The target was a response regulator receiver domain-containing protein from Chitinophagaceae.

Target sequence: MNNILIIEDNREVRENTAELLELSNYKVFTAANGYIGYELAKKYQPDLILCDMMMPETDGNAFLQLAKEDGNLAGIPLIFFTAGFPSPEVRTRMVNEGHQFLFKPFTEEALLGTIQTGLVKKNNHYNSISL

Starting nanobody, numbered sequentially along the chain: DVQLVESGGGLVQPGGSLRLSCAASGRTSSFNAMGWFRQAPGKEREFVVAIIFRDGTDDAVSLEGRFTISRDNAKNTVYLQINSLRPEDTAVYYCASALGSRTIAVDDVEDYDYWGQGTLVTVSS

Binding was never measured, and every structure and effect described here came from a prediction model.

## Design 1: A105S

The binder's A105, in CDR3, sat against the target's R14, T30 and A31, with its backbone hydrogen-bonded to T30. Changing it to serine had a negative predicted effect, so the starting nanobody remained the template. The mutant could not be placed on the target with confidence. Serine adds only a hydroxyl, which suggested a snug site with little tolerance for extra size or polarity.

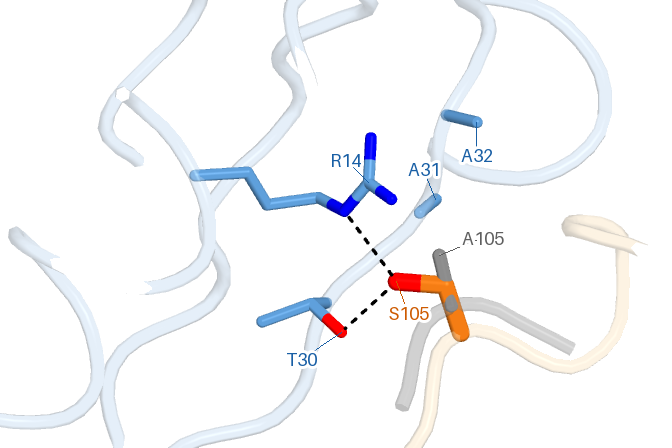
A105S beside the target's R14, T30, A31 and A32, with the old side chain gray, the new one orange and target residues blue. These views use one predicted model apiece and draw its polar contacts as dashes; a bond that most other predictions lack is treated as absent in the text.

## Design 2: D111E

D111, also in CDR3, formed salt bridges with the target's R11 and R14, close to the like-charged E15. With glutamate there, the nanobody was predicted to bind more tightly, and it became the template.

E111 had the same neighbours, but its extra methylene may have let it reach the arginines more comfortably. Elsewhere, the binder's D59 gained a salt bridge to K43, R102 gained one to E15, and the E110 backbone hydrogen-bonded to R11, while T103 stopped resting against T30. The benefit may therefore have come from a resettling of the wider interface.

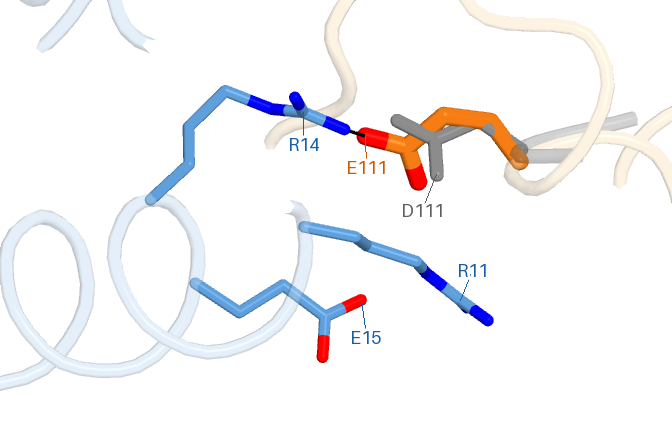
D111E with the target's R11, R14 and E15.

## Design 3: R54I, G100K and R102K

In the template, R54 of CDR2 only grazed the target's F29. In CDR3, G100 had no lasting contact, and R102 paired with the target's E15 while lying near the like-charged R11. The predicted effect of the three mutations was positive, and all were carried forward.

I54 made no consistent contact, and K102 just brushed E19. K100 took over the salt bridge to E15, along with the proximity to R11. The binder's T103 gained a hydrogen bond to the V28 backbone and contact with F29 and T30, while the backbone bonds from I104 to T30 and from E110 to R11 disappeared. Moving the E15 partner to position 100 may have suited the loop, but no single mutation could be credited.

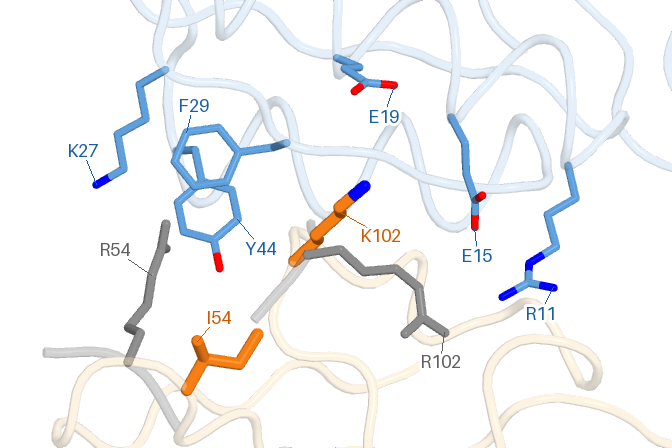
R102K and R54I, shown with the target's R11, E15, E19, K27, F29 and Y44.

## Design 4: A105S in the new template

A105 still lay against the target's R14, T30 and A31 and kept its backbone bond to T30. Serine was tried again, and this time the design was predicted to bind much more weakly. Once more there was no reliable model of the complex. The intervening mutations had apparently done nothing to make the site accept a hydroxyl.

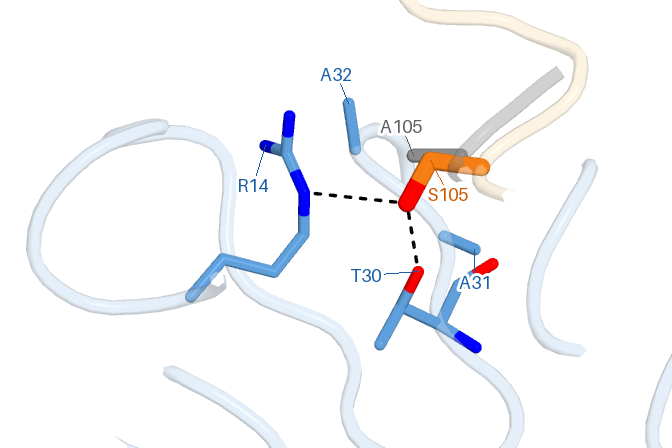
A105S with the target's R14, T30, A31 and A32.

## Design 5: K102Y, I104V and D107G

Of these CDR3 residues, K102 and I104 made only glancing contact, with the target's E19 and T30 respectively. D107 nestled against A31, A32 and I36 and hydrogen-bonded to the backbone of A32 and N33, as well as to the N33 side chain.

Together the mutations had a strongly negative predicted effect, and the template was kept. No convincing binding arrangement emerged. D107G was the natural suspect, since glycine removes the carboxylate and loosens the backbone, but the other mutations could have contributed.

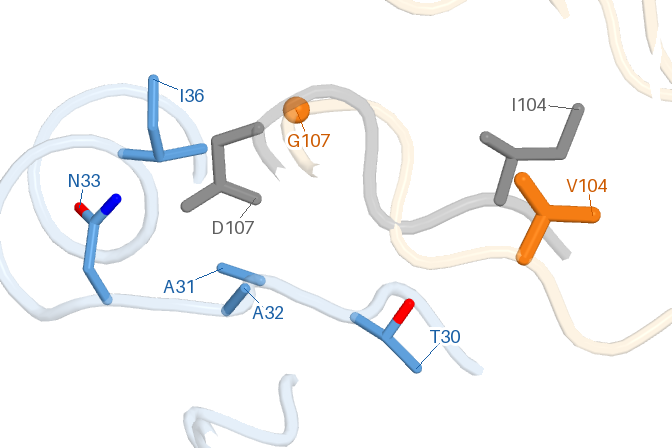
D107G and I104V, shown with the target's T30, A31, A32, N33 and I36.

## Design 6: T103V

The binder's T103 hydrogen-bonded to the target's E22 and to the backbone of V28, and leaned on F29 and T30. Valine, which has nearly the same shape with a methyl in place of the hydroxyl, was predicted to bind far more weakly.

V103 still lay along the target's strand at V28, F29 and T30, but the hydrogen bonds were gone. It probably gave up threonine's polar interactions without reaching enough new surface to compensate.

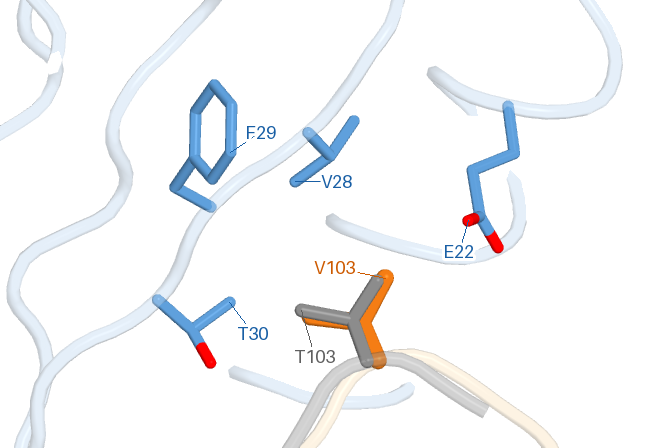
T103V with the target's E22, V28, F29 and T30.

## Design 7: E111D

E111 bridged the target's R11 and R14, with E15 nearby. Returning it to aspartate had a large negative predicted effect, so glutamate stayed.

D111 held on to R11 and remained near E15, but it lost R14, and the binder's D108 lost contact with A32. Aspartate had reached both arginines in the starting design, so its shortfall depended on context. Still, both comparisons favored glutamate, plausibly because the longer side chain spans the site more easily.

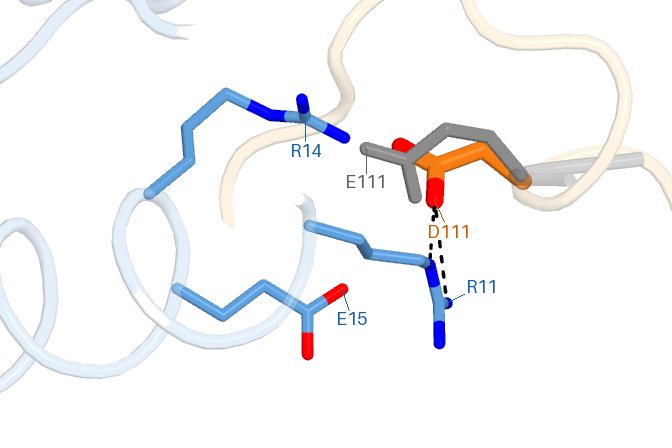
E111D with the target's R11, R14 and E15.

## Design 8: D107F

Here D107 was mutated alone, with phenylalanine replacing the residue that hydrogen-bonded to the target's A32–N33 loop and touched A31 and I36. The predicted effect was strongly negative, and the model found no placement it could trust. Although I36 offers hydrophobic surface, a phenyl ring cannot replace those hydrogen bonds and was probably too large for the space.

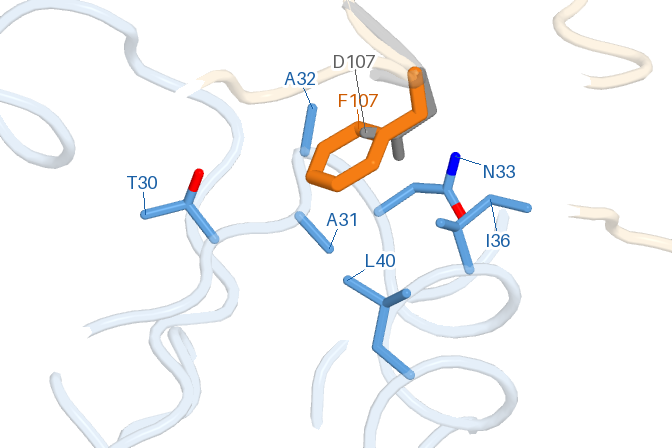
D107F laid onto the template's pose, with the target's T30, A31, A32, N33, I36 and L40.

## Design 9: D59E

In CDR2, D59 formed a salt bridge with the target's helical residue K43, and it both hydrogen-bonded to and rested against Y44. The glutamate mutant was predicted to bind much more weakly, and its position on the target was uncertain. Since the charge was unchanged, geometry was the likely cause. The added length that suited position 111 may here have pushed the carboxylate past its partners.

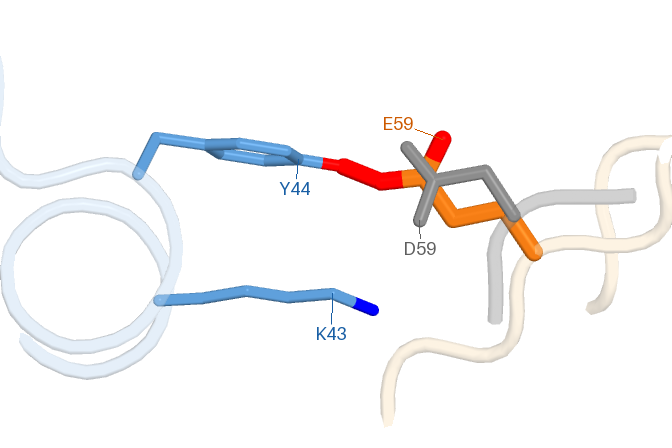
D59E with the target's K43 and Y44.

## Design 10: A105L

Leucine was next put in place of A105, whose methyl group sat among the target's R14, T30 and A31. A large negative effect was predicted, with no dependable complex to inspect. Because a nonpolar replacement had failed as well as a polar one, limited room seemed the simplest explanation. A larger side chain could hold the loop away from the strand and break its backbone bond to T30.

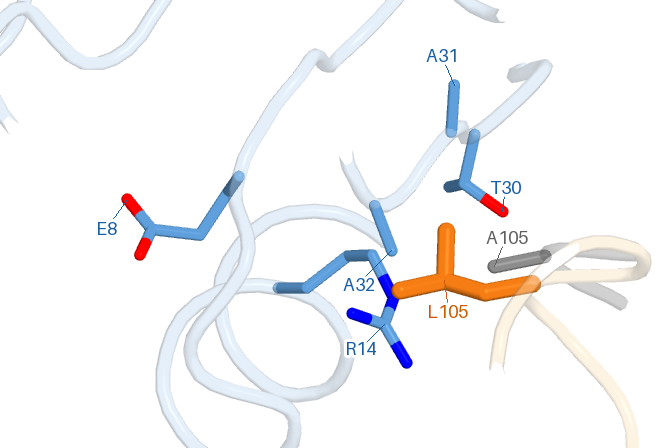
A105L laid onto the template's pose, with the target's E8, R14, T30, A31 and A32.

## Design 11: D59W

Tryptophan replaced D59, the binder's partner for the target's K43 and Y44. This design was predicted to bind far more weakly than the template and could not be docked with any certainty. An indole can in principle lie against lysine or tyrosine, but it gives up the salt bridge and adds considerable bulk. Taken with D59E, this suggested that both the acid and its short reach mattered.

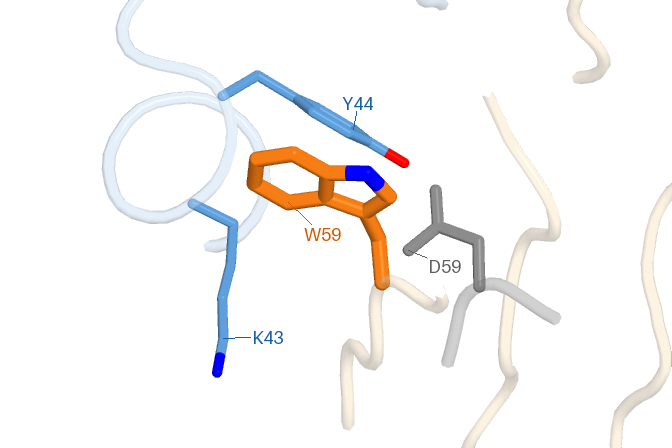
D59W with the target's K43 and Y44.

## Design 12: D108N

D108, in CDR3, made a salt bridge with the target's R14 and lay against both that residue and A32. For asparagine, the predicted effect was strongly negative, and no credible binding mode remained. The amide is about the same size as the carboxylate but neutral, so the likeliest cause was the loss of charge pairing with R14.

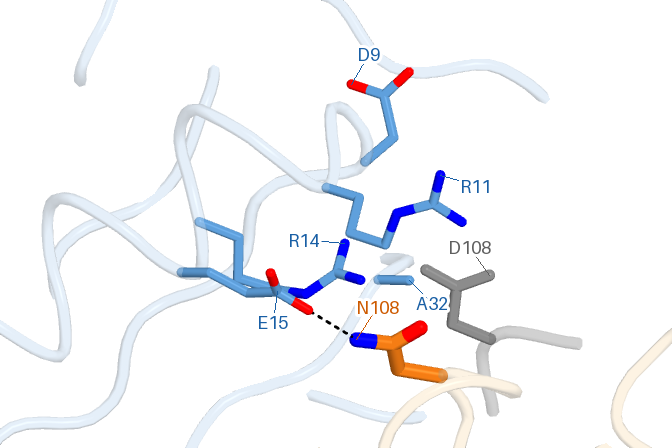
D108N with the target's D9, R11, R14, E15 and A32.

## Design 13: K100S

The binder's K100 paired with the target's E15 while sitting near the positive R11. With serine in its place, the nanobody was predicted to bind much more weakly.

S100 had no persistent contact with the target. The backbone bonds from the binder's I104 to T30 and E110 to R11 returned, while the one from A60 to K43 was lost. The E15 salt bridge thus appeared to be worth more than any repulsion from R11, which supported a real role for the lysine introduced in design 3.

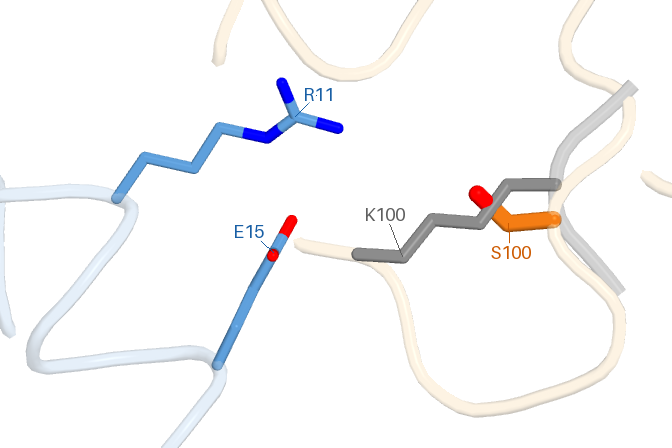
K100S with the target's R11 and E15.

## Design 14: I104L

I104 made only slight contact with the target's T30. Exchanging it for its isomer leucine had a large negative predicted effect.

L104 touched T30 just as lightly, but the nanobody shifted on the target. Its T103 lost the hydrogen bond to E22, A60 lost its backbone bond to K43, and K100 moved away from R11. The residue's own contact did not explain this; isoleucine may instead have helped hold CDR3 in shape.

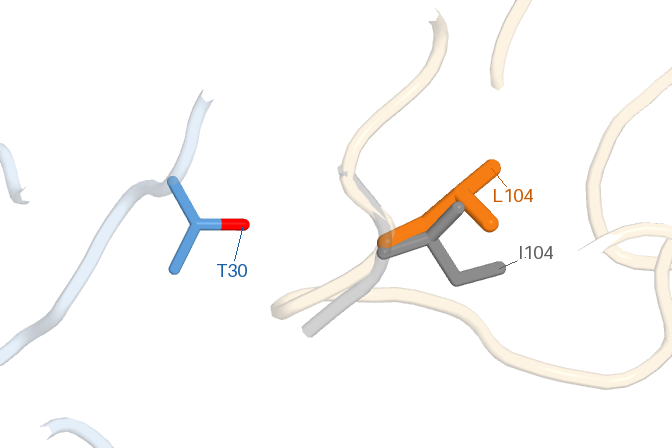
I104L with the target's T30.

## Design 15: I104T

The same isoleucine, at the edge of the target's T30, was then changed to threonine. This mutant was predicted to bind far more weakly, and the model could not settle on a complex. Threonine keeps the beta branch but is smaller and polar, whereas leucine had kept the hydrophobic bulk and moved the branch. The loop may have needed both features, though the target contacts offered no direct evidence.

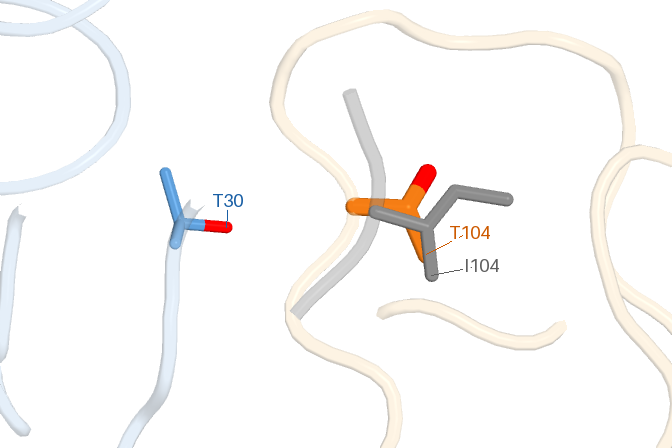
I104T with the target's T30.

## Design 16: T103Y

Tyrosine replaced T103, which hydrogen-bonded to the target's E22 and V28 backbone and lay against F29 and T30. The design was predicted to bind more tightly and became the new template.

Y103 lacked threonine's hydrogen bonds, but it spread across E15, A18 and E22 on the helix and V28 on the strand, while its backbone bonded to T30. The binder's K102 now lay against E22 and formed a salt bridge with it, and E110 came into contact with R11. Unlike valine, the ring probably covered enough new surface to repay the lost bonds, helped by E22 finding another partner.

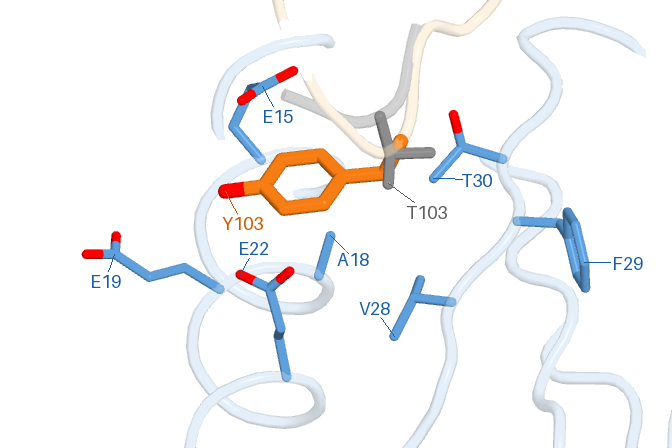
T103Y with the target's E15, A18, E19, E22, V28, F29 and T30.

## Design 17: Y103I

Y103, spanning the target's E15, A18, E22 and V28, was changed to isoleucine. The predicted effect was strongly negative, leaving no trustworthy model of the interface. As with valine, hydrophobicity alone was not enough. Isoleucine has neither threonine's hydroxyl nor tyrosine's broad, flat reach, and it probably could not substitute for either.

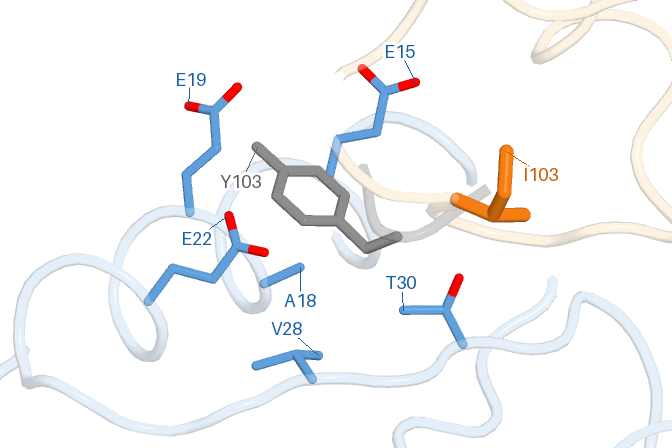
Y103I with the target's E15, A18, E19, E22, V28 and T30.

## Design 18: A105P

A105 still sat against the target's R14, T30 and A31, its backbone bonded to T30. With proline there, the nanobody was predicted to bind much more weakly, and its placement was again unresolved. Like serine and leucine, proline is larger than alanine. It also lacks a backbone NH and constrains the chain, either of which could have disrupted the pairing with T30.

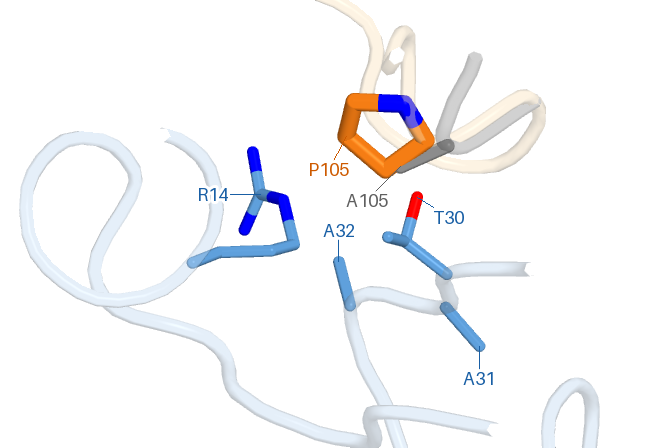
A105P with the target's R14, T30, A31 and A32.

## The resulting design

The best overall was design 16, carrying R54I, G100K, R102K, T103Y and D111E. Its interface was modelled with confidence, and it was predicted to bind far more tightly than the starting nanobody.

Final sequence: DVQLVESGGGLVQPGGSLRLSCAASGRTSSFNAMGWFRQAPGKEREFVVAIIFIDGTDDAVSLEGRFTISRDNAKNTVYLQINSLRPEDTAVYYCASALKSKYIAVDDVEEYDYWGQGTLVTVSS

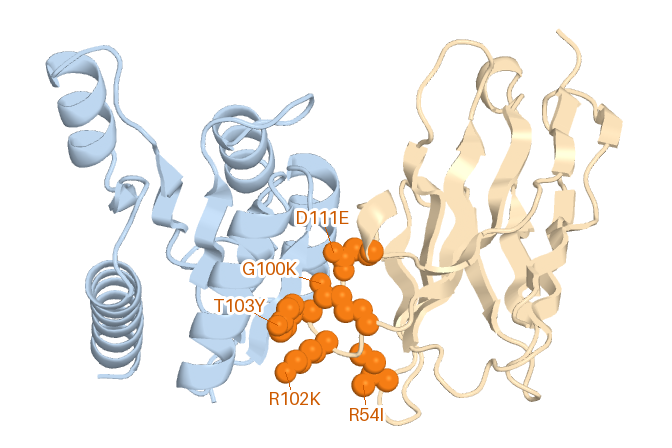
The final complex, with the target pale blue, the binder pale orange and the side chains that differ from the start as orange spheres.

## What the predictions favored

CDR3 carried most of the modelled interface. Against the target's charged helix, the predictions favored aspartate at binder position 108 for R14, glutamate at 111 for R11 and R14, and lysine at 100 for E15. K102 paired with E22, although it was never mutated alone. Tyrosine was best at 103, lying between helix and strand, with threonine next. Alanine was preferred at 105, close against the strand at T30, and isoleucine at 104 despite its minimal contact.

Short acids were favored at 107, for the target's A32–N33 loop, and at 59 in CDR2, for K43 and Y44. The binder's framework residues F47, V61 and L63 added hydrophobic contact with the target's I36, L40 and Y35 respectively, but were not tested.

The predictions argued against enlarging 105, putting valine or isoleucine at 103, removing the charge at 100 or 108, and placing aromatic rings at 59 or 107. Even conservative mutations were costly, including I104L, D59E and E111D: this surface appeared to select for the length and shape of a side chain as well as its charge.